The target was a DUF3303 domain-containing protein from Pseudonocardia, and the chain modelled here may be one domain of it. The binder was an antibody Fv, a heavy and a light variable domain. The structures were computed, not measured, and the binding effects described, though plausible, are only predictions.

Target sequence: MLWYCRYKWHSHTTVDALRTRILEQDAAGTNHPERIRGWYDLAGGGAGFMLIDTDEPRELTDMLQPYMDLLTWDVHAVYEQPSYEAIVESFRQRATAE

Starting binder, heavy and light chains: VH: QVQLQESGPGLVAPSQSLSITCTVSGFSSPTFLVNWVRQPPGKGLEWLGMILGSGQTVYNSALKSRLSISKDNSKSQVFLKMNSLHTDDTARYYCARLLSRYIDYWGQGTTVTVSS VL: DIVLTQSPASLSASVGETVTITCRASGNIYKYLAWYQQKQGKSPQLLVYYADNLADGVPSRFSGSGSGTQYSLKINSLQPDDFGSYYCQHGHGPPWTFGGGTKLEIK

Structure prediction before any mutation:
Amino acid sequence: MLWYCRYKWHSHTTVDALRTRILEQDAAGTNHPERIRGWYDLAGGGAGFMLIDTDEPRELTDMLQPYMDLLTWDVHAVYEQPSYEAIVESFRQRATAE
Amino acid sequence: QVQLQESGPGLVAPSQSLSITCTVSGFSSPTFLVNWVRQPPGKGLEWLGMILGSGQTVYNSALKSRLSISKDNSKSQVFLKMNSLHTDDTARYYCARLLSRYIDYWGQGTTVTVSS
Amino acid sequence: DIVLTQSPASLSASVGETVTITCRASGNIYKYLAWYQQKQGKSPQLLVYYADNLADGVPSRFSGSGSGTQYSLKINSLQPDDFGSYYCQHGHGPPWTFGGGTKLEIK
Repeated sequence: MLWYCRYKWHSHTTVDALRTRILEQDAAGTNHPERIRGWYDLAGGGAGFMLIDTDEPRELTDMLQPYMDLLTWDVHAVYEQPSYEAIVESFRQRATAE
Repeated sequence: QVQLQESGPGLVAPSQSLSITCTVSGFSSPTFLVNWVRQPPGKGLEWLGMILGSGQTVYNSALKSRLSISKDNSKSQVFLKMNSLHTDDTARYYCARLLSRYIDYWGQGTTVTVSS
Repeated sequence: DIVLTQSPASLSASVGETVTITCRASGNIYKYLAWYQQKQGKSPQLLVYYADNLADGVPSRFSGSGSGTQYSLKINSLQPDDFGSYYCQHGHGPPWTFGGGTKLEIK
């Protein structure tokens, strides 16, 4: 299951605090980098999002909760669309079946 | 320069407790972590556990019930305690610096012999 | 817990030979594997991290490789200083575990 995990830094979050937390959680084994399918920062900083692939909600909690004093998370279940051509063809088929 | 120095009891009786002190210098937590590894005579390496900058601990699953790791940041010291010793706990005990997931500096180790 | 199986347990070789030591993991460790060298009576030293990155000061005759569950350490043109014990260690997630070791002896 694919999860869209947007984060925003809290107003007092520093680069050093976040970098340090990432290293601590990496050592603790809670970051699960094998589950990260994408990680994007805003070019201006202070926010970004991750695409996380896990079927275990507890694993998602373990990845995100250790950062909640530094980041605010906005989390949504998502699914990958097929190619543009595949999705348009699917809509054509539905239209002709009605 | 990075230094880690272990200080332990040398000889300990079975069923007693082991306490080892690691004194560190030349690096700052929480970027670099201290972990413990032991090596029985003529045998391989066994990871024991670590303590994070936050004070959170992670232990070897088989030894978890007997292990306690703590620290005193004001003295730059990390402590290993192991209860209910057996003769199989005879080993050289290392404290070592963990960067991310790998050990990049090792102390000299201290030998602990568990014998009557 | 991930179990690491090193092979061979011991190996005899001559100076100038090339040797390969293997480490098999009981599950995918995603290249989070390190190699350590331990000379007789000394503490271990890091050789390789993240499967194929040499630690600072390690000669280029050492190389690591692998992915998934299969990893190797290769030592080209063995030198007298290379004899000792070698250990793999996984860093995928705690608990960290070590392989059983490979003793490399002069022939």

The site lay on a helical stretch running from R21 to A28, a loop through G29, T30 and H32, and the nearby P33 and E34. It mixed acidic residues (E24, D26, E34) with small nonpolar ones (A27, A28). Binder residues are marked heavy or light below; unmarked residues belong to the target. Numbering runs sequentially along each chain.

In the starting model, heavy R101 formed a salt bridge with D26, and heavy S100 hydrogen-bonded to D26. Heavy M50 and light W96 lay against A27, light P94 against A28 and G29, and light Y30 and H92 against E34. Each mutant was compared with the working design, the best found up to that point.

## Trial 1: heavy R101Y + light G93N

Heavy R101Y + light G93N seemed, in prediction, to diminish affinity, so the working design was kept. Heavy R101, in CDR-H3, had paired with D26, while light G93, in CDR-L3, only brushed G29. The mutant's model was too uncertain to show what replaced these contacts. A likely reason is that tyrosine is uncharged and cannot form a salt bridge with D26.

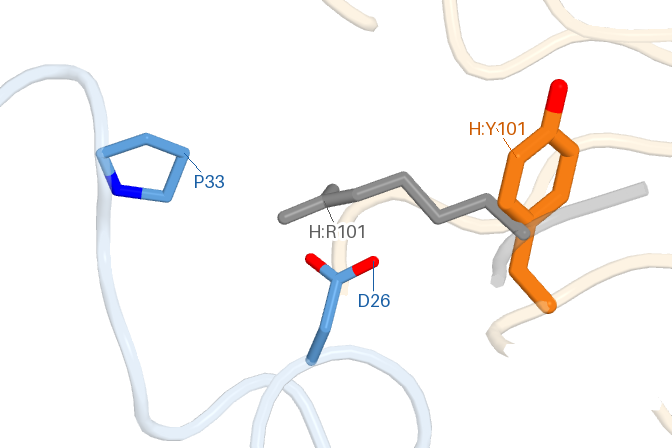
Heavy R101Y near D26 and P33, with the old side chain in gray, the new one in orange and the target's residues in blue. In every panel, a dashed line is a polar contact in that particular model; only those that persist from model to model count as bonds in the text.

## Trial 2: heavy V58F + heavy Y102K

Heavy V58F + heavy Y102K. Predicted outcome: a gain of affinity, and both substitutions were carried forward. Heavy V58, in CDR-H2, had no steady target contact; F58 lay against T30. Heavy 102, in CDR-H3, had none before or after. Elsewhere, heavy L98 settled on A27, the backbones of heavy R101 and A27 hydrogen-bonded, and light H92 hydrogen-bonded to E34, while light Y32 left P33 and light P94 left G29. The larger phenylalanine probably helped by reaching T30, though the pair was not separated.

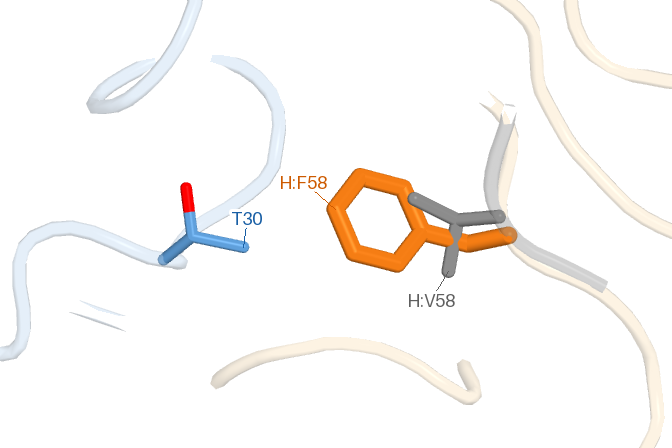
Heavy V58F near T30, with the old binder laid onto the new pose.

## Trial 3: heavy R101Y + light Y30Q

Relative to the working design, heavy R101Y + light Y30Q made the antibody a much poorer predicted binder of the target, and neither was kept. Heavy R101 now had a fuller role: its side chain held D26 by a salt bridge and a hydrogen bond to the backbone, its own backbone bonded to that of A27, and it rested on G29. Light Y30, in CDR-L1, lay against E34. No reliable contacts could be read for either replacement. Losing the arginine's charge beside D26 again offers a plausible reason.

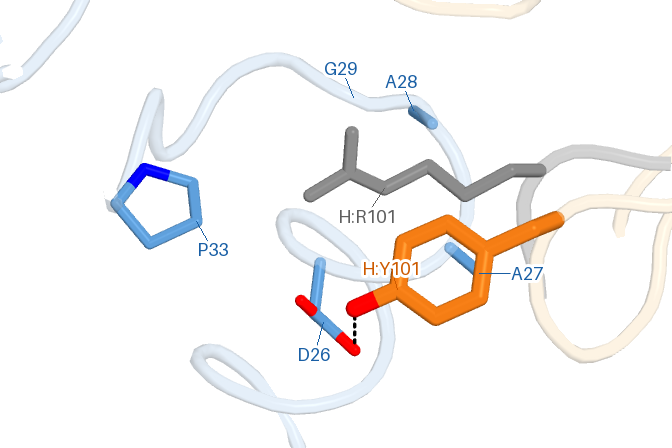
Heavy R101Y near D26, A27, A28, G29 and P33.

## Trial 4: heavy L98K + light P94D

Heavy L98K + light P94D, compared with the working design, was predicted to reduce affinity for the target greatly; the working design stood. Heavy L98, in CDR-H3, had sat on A27, and light P94, in CDR-L3, on T30. The new side chains could not be placed with confidence. Both substitutions put a charge where a nonpolar side chain had met the target, which may have been unfavorable.

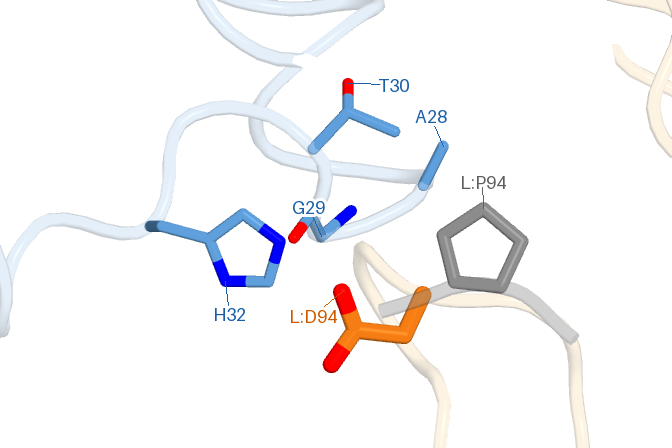
Light P94D near A28, G29, T30 and H32, with the mutant laid onto the earlier design's pose.

## Trial 5: heavy L52Y + heavy R101H

Heavy L52Y + heavy R101H seemed, by prediction, to diminish affinity severely, and the working design was unchanged. Heavy L52, in CDR-H2, had covered A28, while heavy R101 held D26, A27 and G29 as before. The model gave no dependable view of the new contacts. Histidine is mostly uncharged at neutral pH, so it was probably a weak substitute for arginine opposite D26.

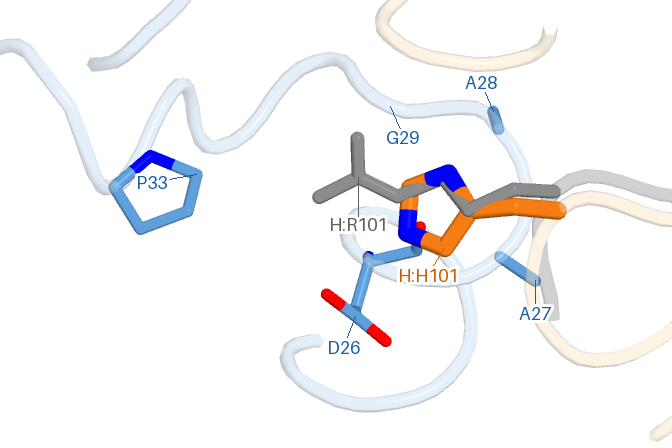
Heavy R101H near D26, A27, A28, G29 and P33, with the mutant laid onto the earlier design's pose.

## Trial 6: heavy L52D + heavy R101N

Heavy L52D + heavy R101N. Predicted outcome: a large loss of affinity, with nothing carried forward. The same two positions were involved: heavy L52 on A28, and heavy R101 on D26 and its neighbors. What took their place was unclear from the model. Asparagine is polar but neutral, so the salt bridge with D26 was presumably lost; how much aspartate at 52 added cannot be told.

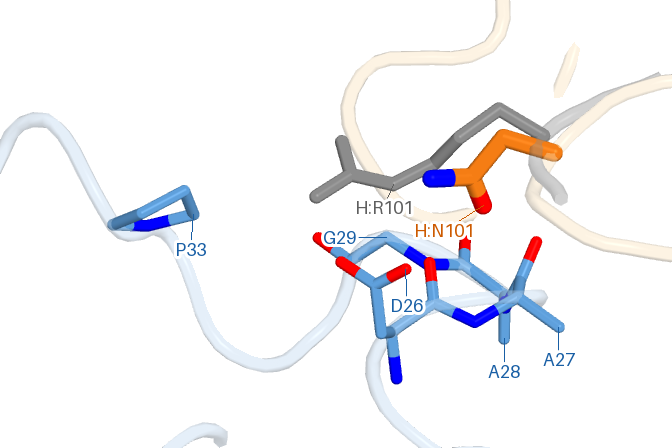
Heavy R101N near D26, A27, A28, G29 and P33, with the mutant laid onto the earlier design's pose.

## Trial 7: heavy M50S + heavy Q56L

Relative to the working design, heavy M50S + heavy Q56L made the antibody a far poorer predicted binder of the target, and both were dropped. These CDR-H2 residues had different roles: heavy M50 lay on A28, while heavy Q56 hydrogen-bonded to Q25 and touched P66. The mutant's contacts could not be trusted. Leucine's side chain cannot hydrogen-bond to Q25, which may explain part of the loss.

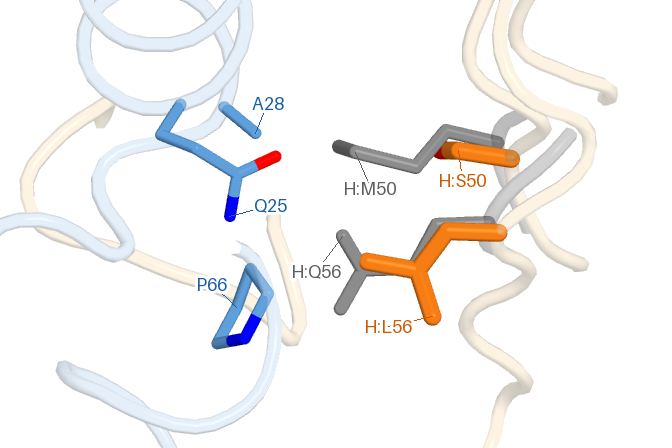
Heavy Q56L and heavy M50S near Q25, A28 and P66, with the mutant laid onto the earlier design's pose.

## Trial 8: heavy G53P + light P94L

Heavy G53P + light P94L, compared with the working design, was predicted to reduce affinity for the target by a wide margin, so neither was adopted. Heavy G53, in CDR-H2, had made only slight contact with E24, and light P94 had rested on T30. The mutant gave no firm contacts at either position. Leucine is nonpolar, as proline is, so polarity does not account for the result, and the contacts leave it unexplained.

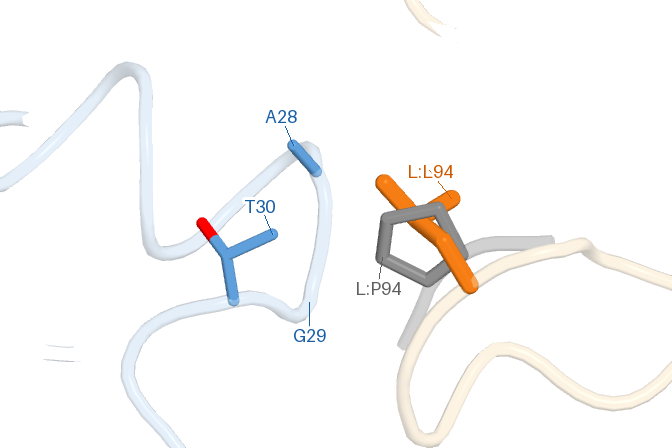
Light P94L near A28, G29 and T30.

## Trial 9: heavy L52S + heavy L99E

Heavy L52S + heavy L99E seemed to leave predicted affinity about intact, and the working design was retained without them. Heavy L52 had lain on A28; S52 only grazed E24. In CDR-H3, heavy L99 had grazed A27, and E99 had no steady contact. Heavy L33 moved from E24 to A27, and the backbone bond between heavy R101 and A27 disappeared, but heavy P30 reached T20 and heavy T31 reached L23. The new contacts may have offset the lost ones.

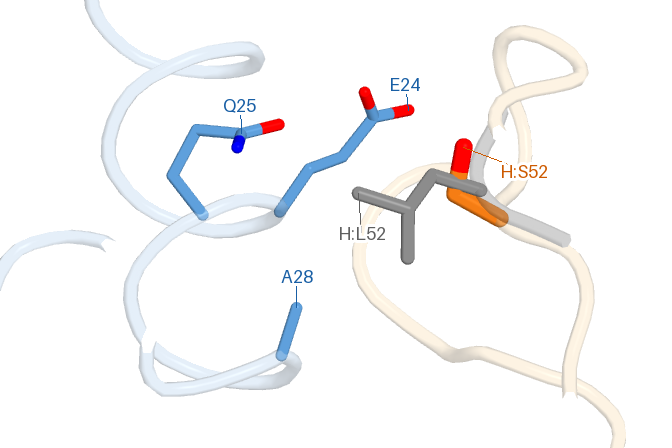
Heavy L52S near E24, Q25 and A28.

## Trial 10: heavy G53L + heavy S54G

Heavy G53L + heavy S54G. Predicted outcome: a loss of affinity, and the working design stayed in place. In CDR-H2, L53 lay against E24 and bonded to it through its backbone, where G53 had scarcely touched it. Heavy S54 had rested on R21; G54 instead made a backbone hydrogen bond to E24, and heavy L52 also moved onto E24. Glycine has no side chain to cover R21, which may have outweighed the added contact with E24.

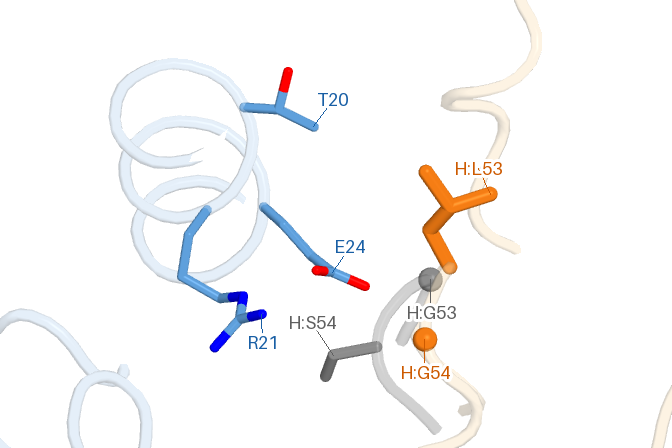
Heavy S54G and heavy G53L near T20, R21 and E24.

## Trial 11: heavy L52N + heavy R101Y

Relative to the working design, heavy L52N + heavy R101Y made the antibody a much poorer predicted binder of the target; neither went forward. Heavy L52 had covered A28, and heavy R101 had held D26, A27 and G29. The replacements could not be located reliably. As before, tyrosine's lack of charge opposite D26 is a reasonable explanation, with asparagine's share unknown.

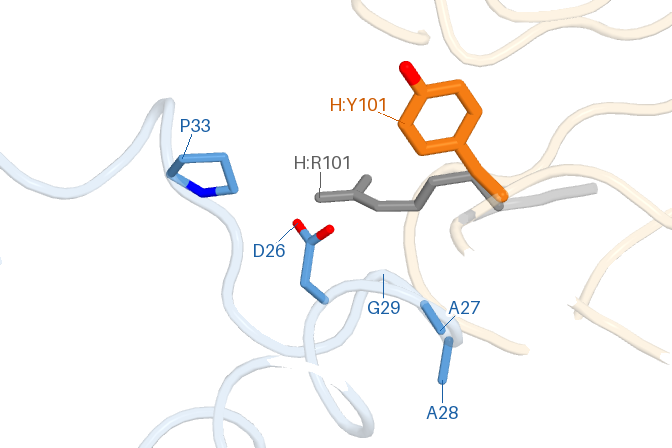
Heavy R101Y near D26, A27, A28, G29 and P33, with the mutant laid onto the earlier design's pose.

## Trial 12: heavy L33D + heavy R101Q

Heavy L33D + heavy R101Q, compared with the working design, was predicted to reduce affinity for the target heavily, and both were set aside. Heavy L33, in CDR-H1, had packed against E24, and heavy R101 had its usual contacts around D26. No trustworthy new contacts emerged. Aspartate at 33 would bring a negative charge toward the negative E24, a likely source of repulsion, while glutamine also removed arginine's charge.

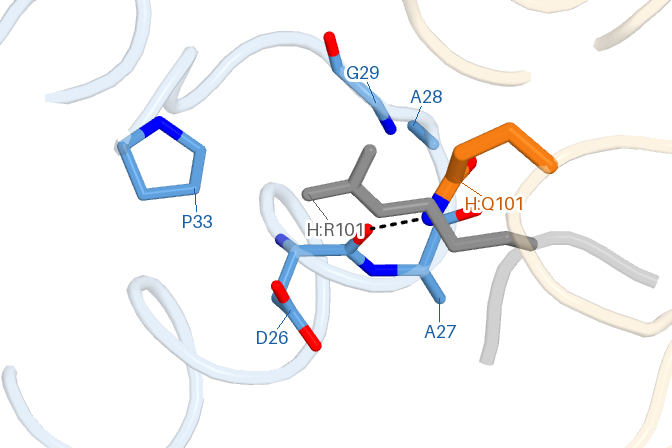
Heavy R101Q near D26, A27, A28, G29 and P33.

## Trial 13: heavy R101F + light G93T

Heavy R101F + light G93T seemed, in prediction, to diminish affinity sharply, so the working design remained. Heavy R101 had bound D26, A27 and G29; light G93 had only skimmed A28, G29 and H32. The mutant's interface could not be resolved. Phenylalanine offers bulk and aromaticity but no charge for D26, which probably mattered.

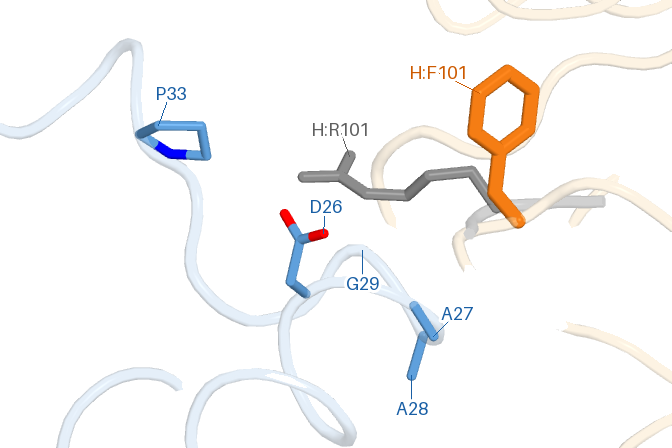
Heavy R101F near D26, A27, A28, G29 and P33.

## Trial 14: light G91D + light G93E

Light G91D + light G93E. Predicted outcome: a loss of affinity, with neither substitution kept. Both sit in CDR-L3. D91 only grazed G29, much as G91 had, but E93 lay on H32 and hydrogen-bonded to it. That gain came with a cost: E93 sat near E59, a like charge, and repulsion may have contributed. Light P94 also left T30, and light W96 lost its hydrogen bond to the backbone of A28.

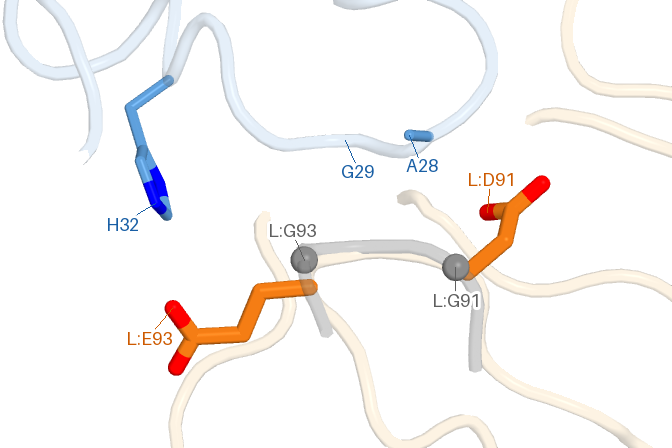
Light G93E and light G91D near A28, G29 and H32.

## Trial 15: heavy S28T + heavy L33M

Relative to the working design, heavy S28T + heavy L33M made the antibody a far better predicted binder of the target, and both were carried forward. Both positions are in CDR-H1. Heavy 28 had no steady contact before or after, and M33 packed against E24 just as L33 had. The contacts therefore do not explain the size of the gain, or which substitution produced it.

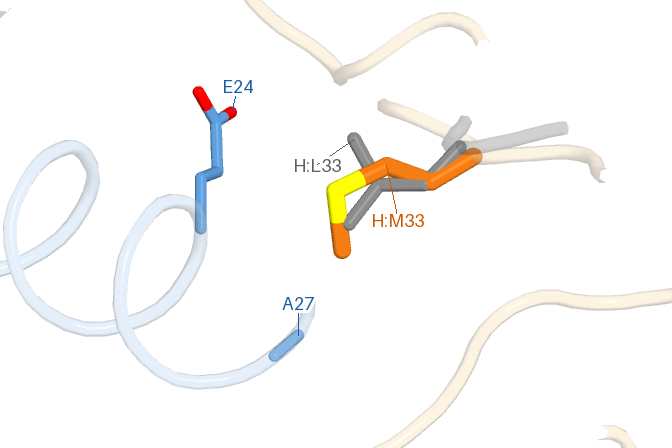
Heavy L33M near E24 and A27.

## Trial 16: heavy S100D + light G93A

Heavy S100D + light G93A, compared with the working design, was predicted to enhance affinity for the target, and both joined the working design. Heavy 100, in CDR-H3, grazed A27 before and after; light 93 likewise kept its slight contacts with A28, G29 and H32. The one recorded gain was light P94 settling on A28, which may have helped.

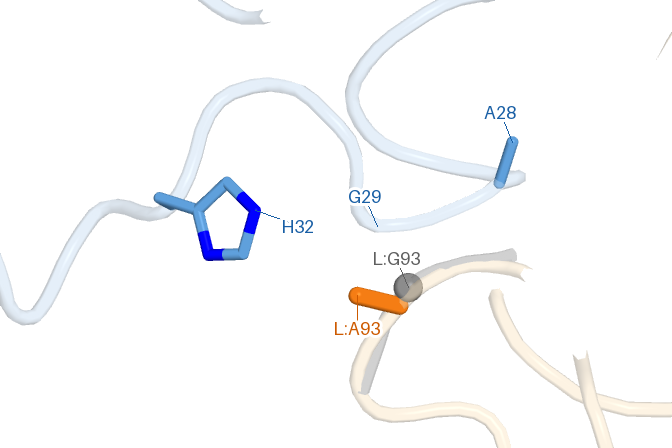
Light G93A near A28, G29 and H32.

## Trial 17: heavy L98F + light Y30F

Heavy L98F + light Y30F seemed to diminish predicted affinity greatly, and the working design was untouched. Yet F98 still covered A27 and added A28, and F30 still lay against E34. The contacts do not account for the loss, a reminder that more contact need not mean tighter predicted binding.

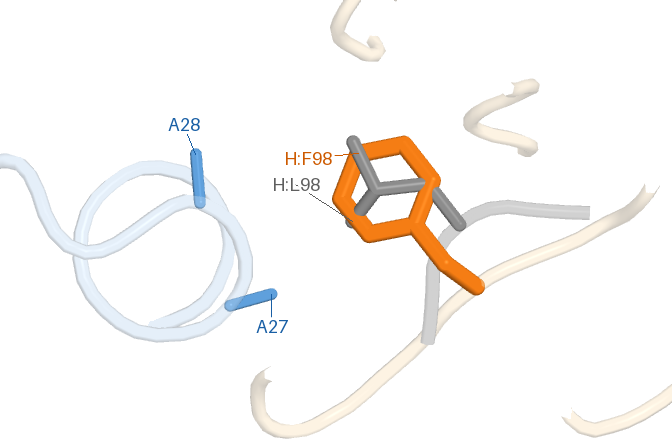
Heavy L98F near A27 and A28.

## Trial 18: heavy R101L + light W96F

Heavy R101L + light W96F. Predicted outcome: a large loss of affinity, and both were rejected. Heavy R101 had held D26, A27 and G29, while light W96, in CDR-L3, lay on A28 and hydrogen-bonded to its backbone. The replacements had no clear placement. Neither new side chain can make the polar contacts of the one it replaced, which probably contributed.

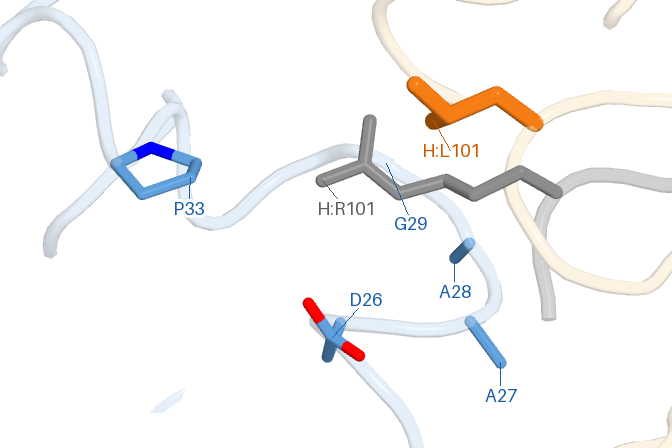
Heavy R101L near D26, A27, A28, G29 and P33.

## The final design

The best design was the one reached with heavy S100D + light G93A. It also carried heavy S28T, L33M, V58F and Y102K, and was predicted to bind far better than the starting antibody.

Final binder, heavy and light chains: VH: QVQLQESGPGLVAPSQSLSITCTVSGFTSPTFMVNWVRQPPGKGLEWLGMILGSGQTFYNSALKSRLSISKDNSKSQVFLKMNSLHTDDTARYYCARLLDRKIDYWGQGTTVTVSS VL: DIVLTQSPASLSASVGETVTITCRASGNIYKYLAWYQQKQGKSPQLLVYYADNLADGVPSRFSGSGSGTQYSLKINSLQPDDFGSYYCQHGHAPPWTFGGGTKLEIK

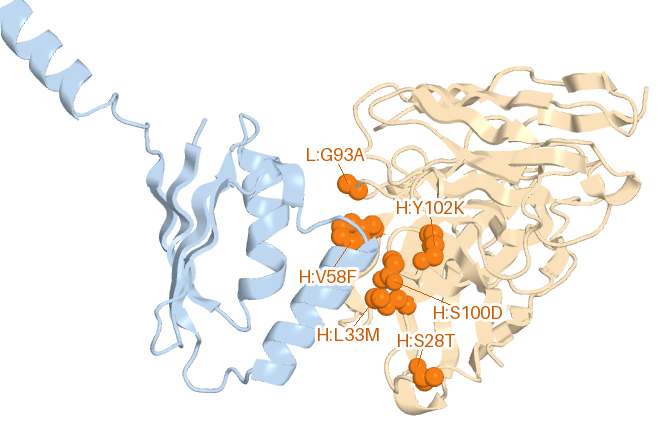
The whole final complex, with the target in pale blue, the binder in pale orange and the side chains that differ from the start as orange spheres.

## What this target wants from a binder

The predictions most consistently favor arginine at heavy 101, opposite D26. Tyrosine, histidine, asparagine, glutamine, phenylalanine and leucine all lost there, though always alongside another substitution.

Around A27 and A28, they favor leucine at heavy 98, where both lysine and phenylalanine came with large losses, and tryptophan at light 96. Heavy L52 also covers A28, but serine there, paired with L99E, was about neutral. Phenylalanine at heavy 58 suits T30, and glutamine at heavy 56 suits Q25.

Near E24, methionine at heavy 33 is favored and aspartate looks risky. Heavy G53 and S54 are best left alone, as are light P94 and Y30. At light 93, alanine was accepted, while asparagine, threonine and glutamate came with losses.

The main things to avoid are removing the positive charge facing D26 and placing new negative charges near E24 or E59. This is no ban on acids, since heavy S100D was part of a gain. Most substitutions were tested in pairs, so these single-position lessons remain tentative.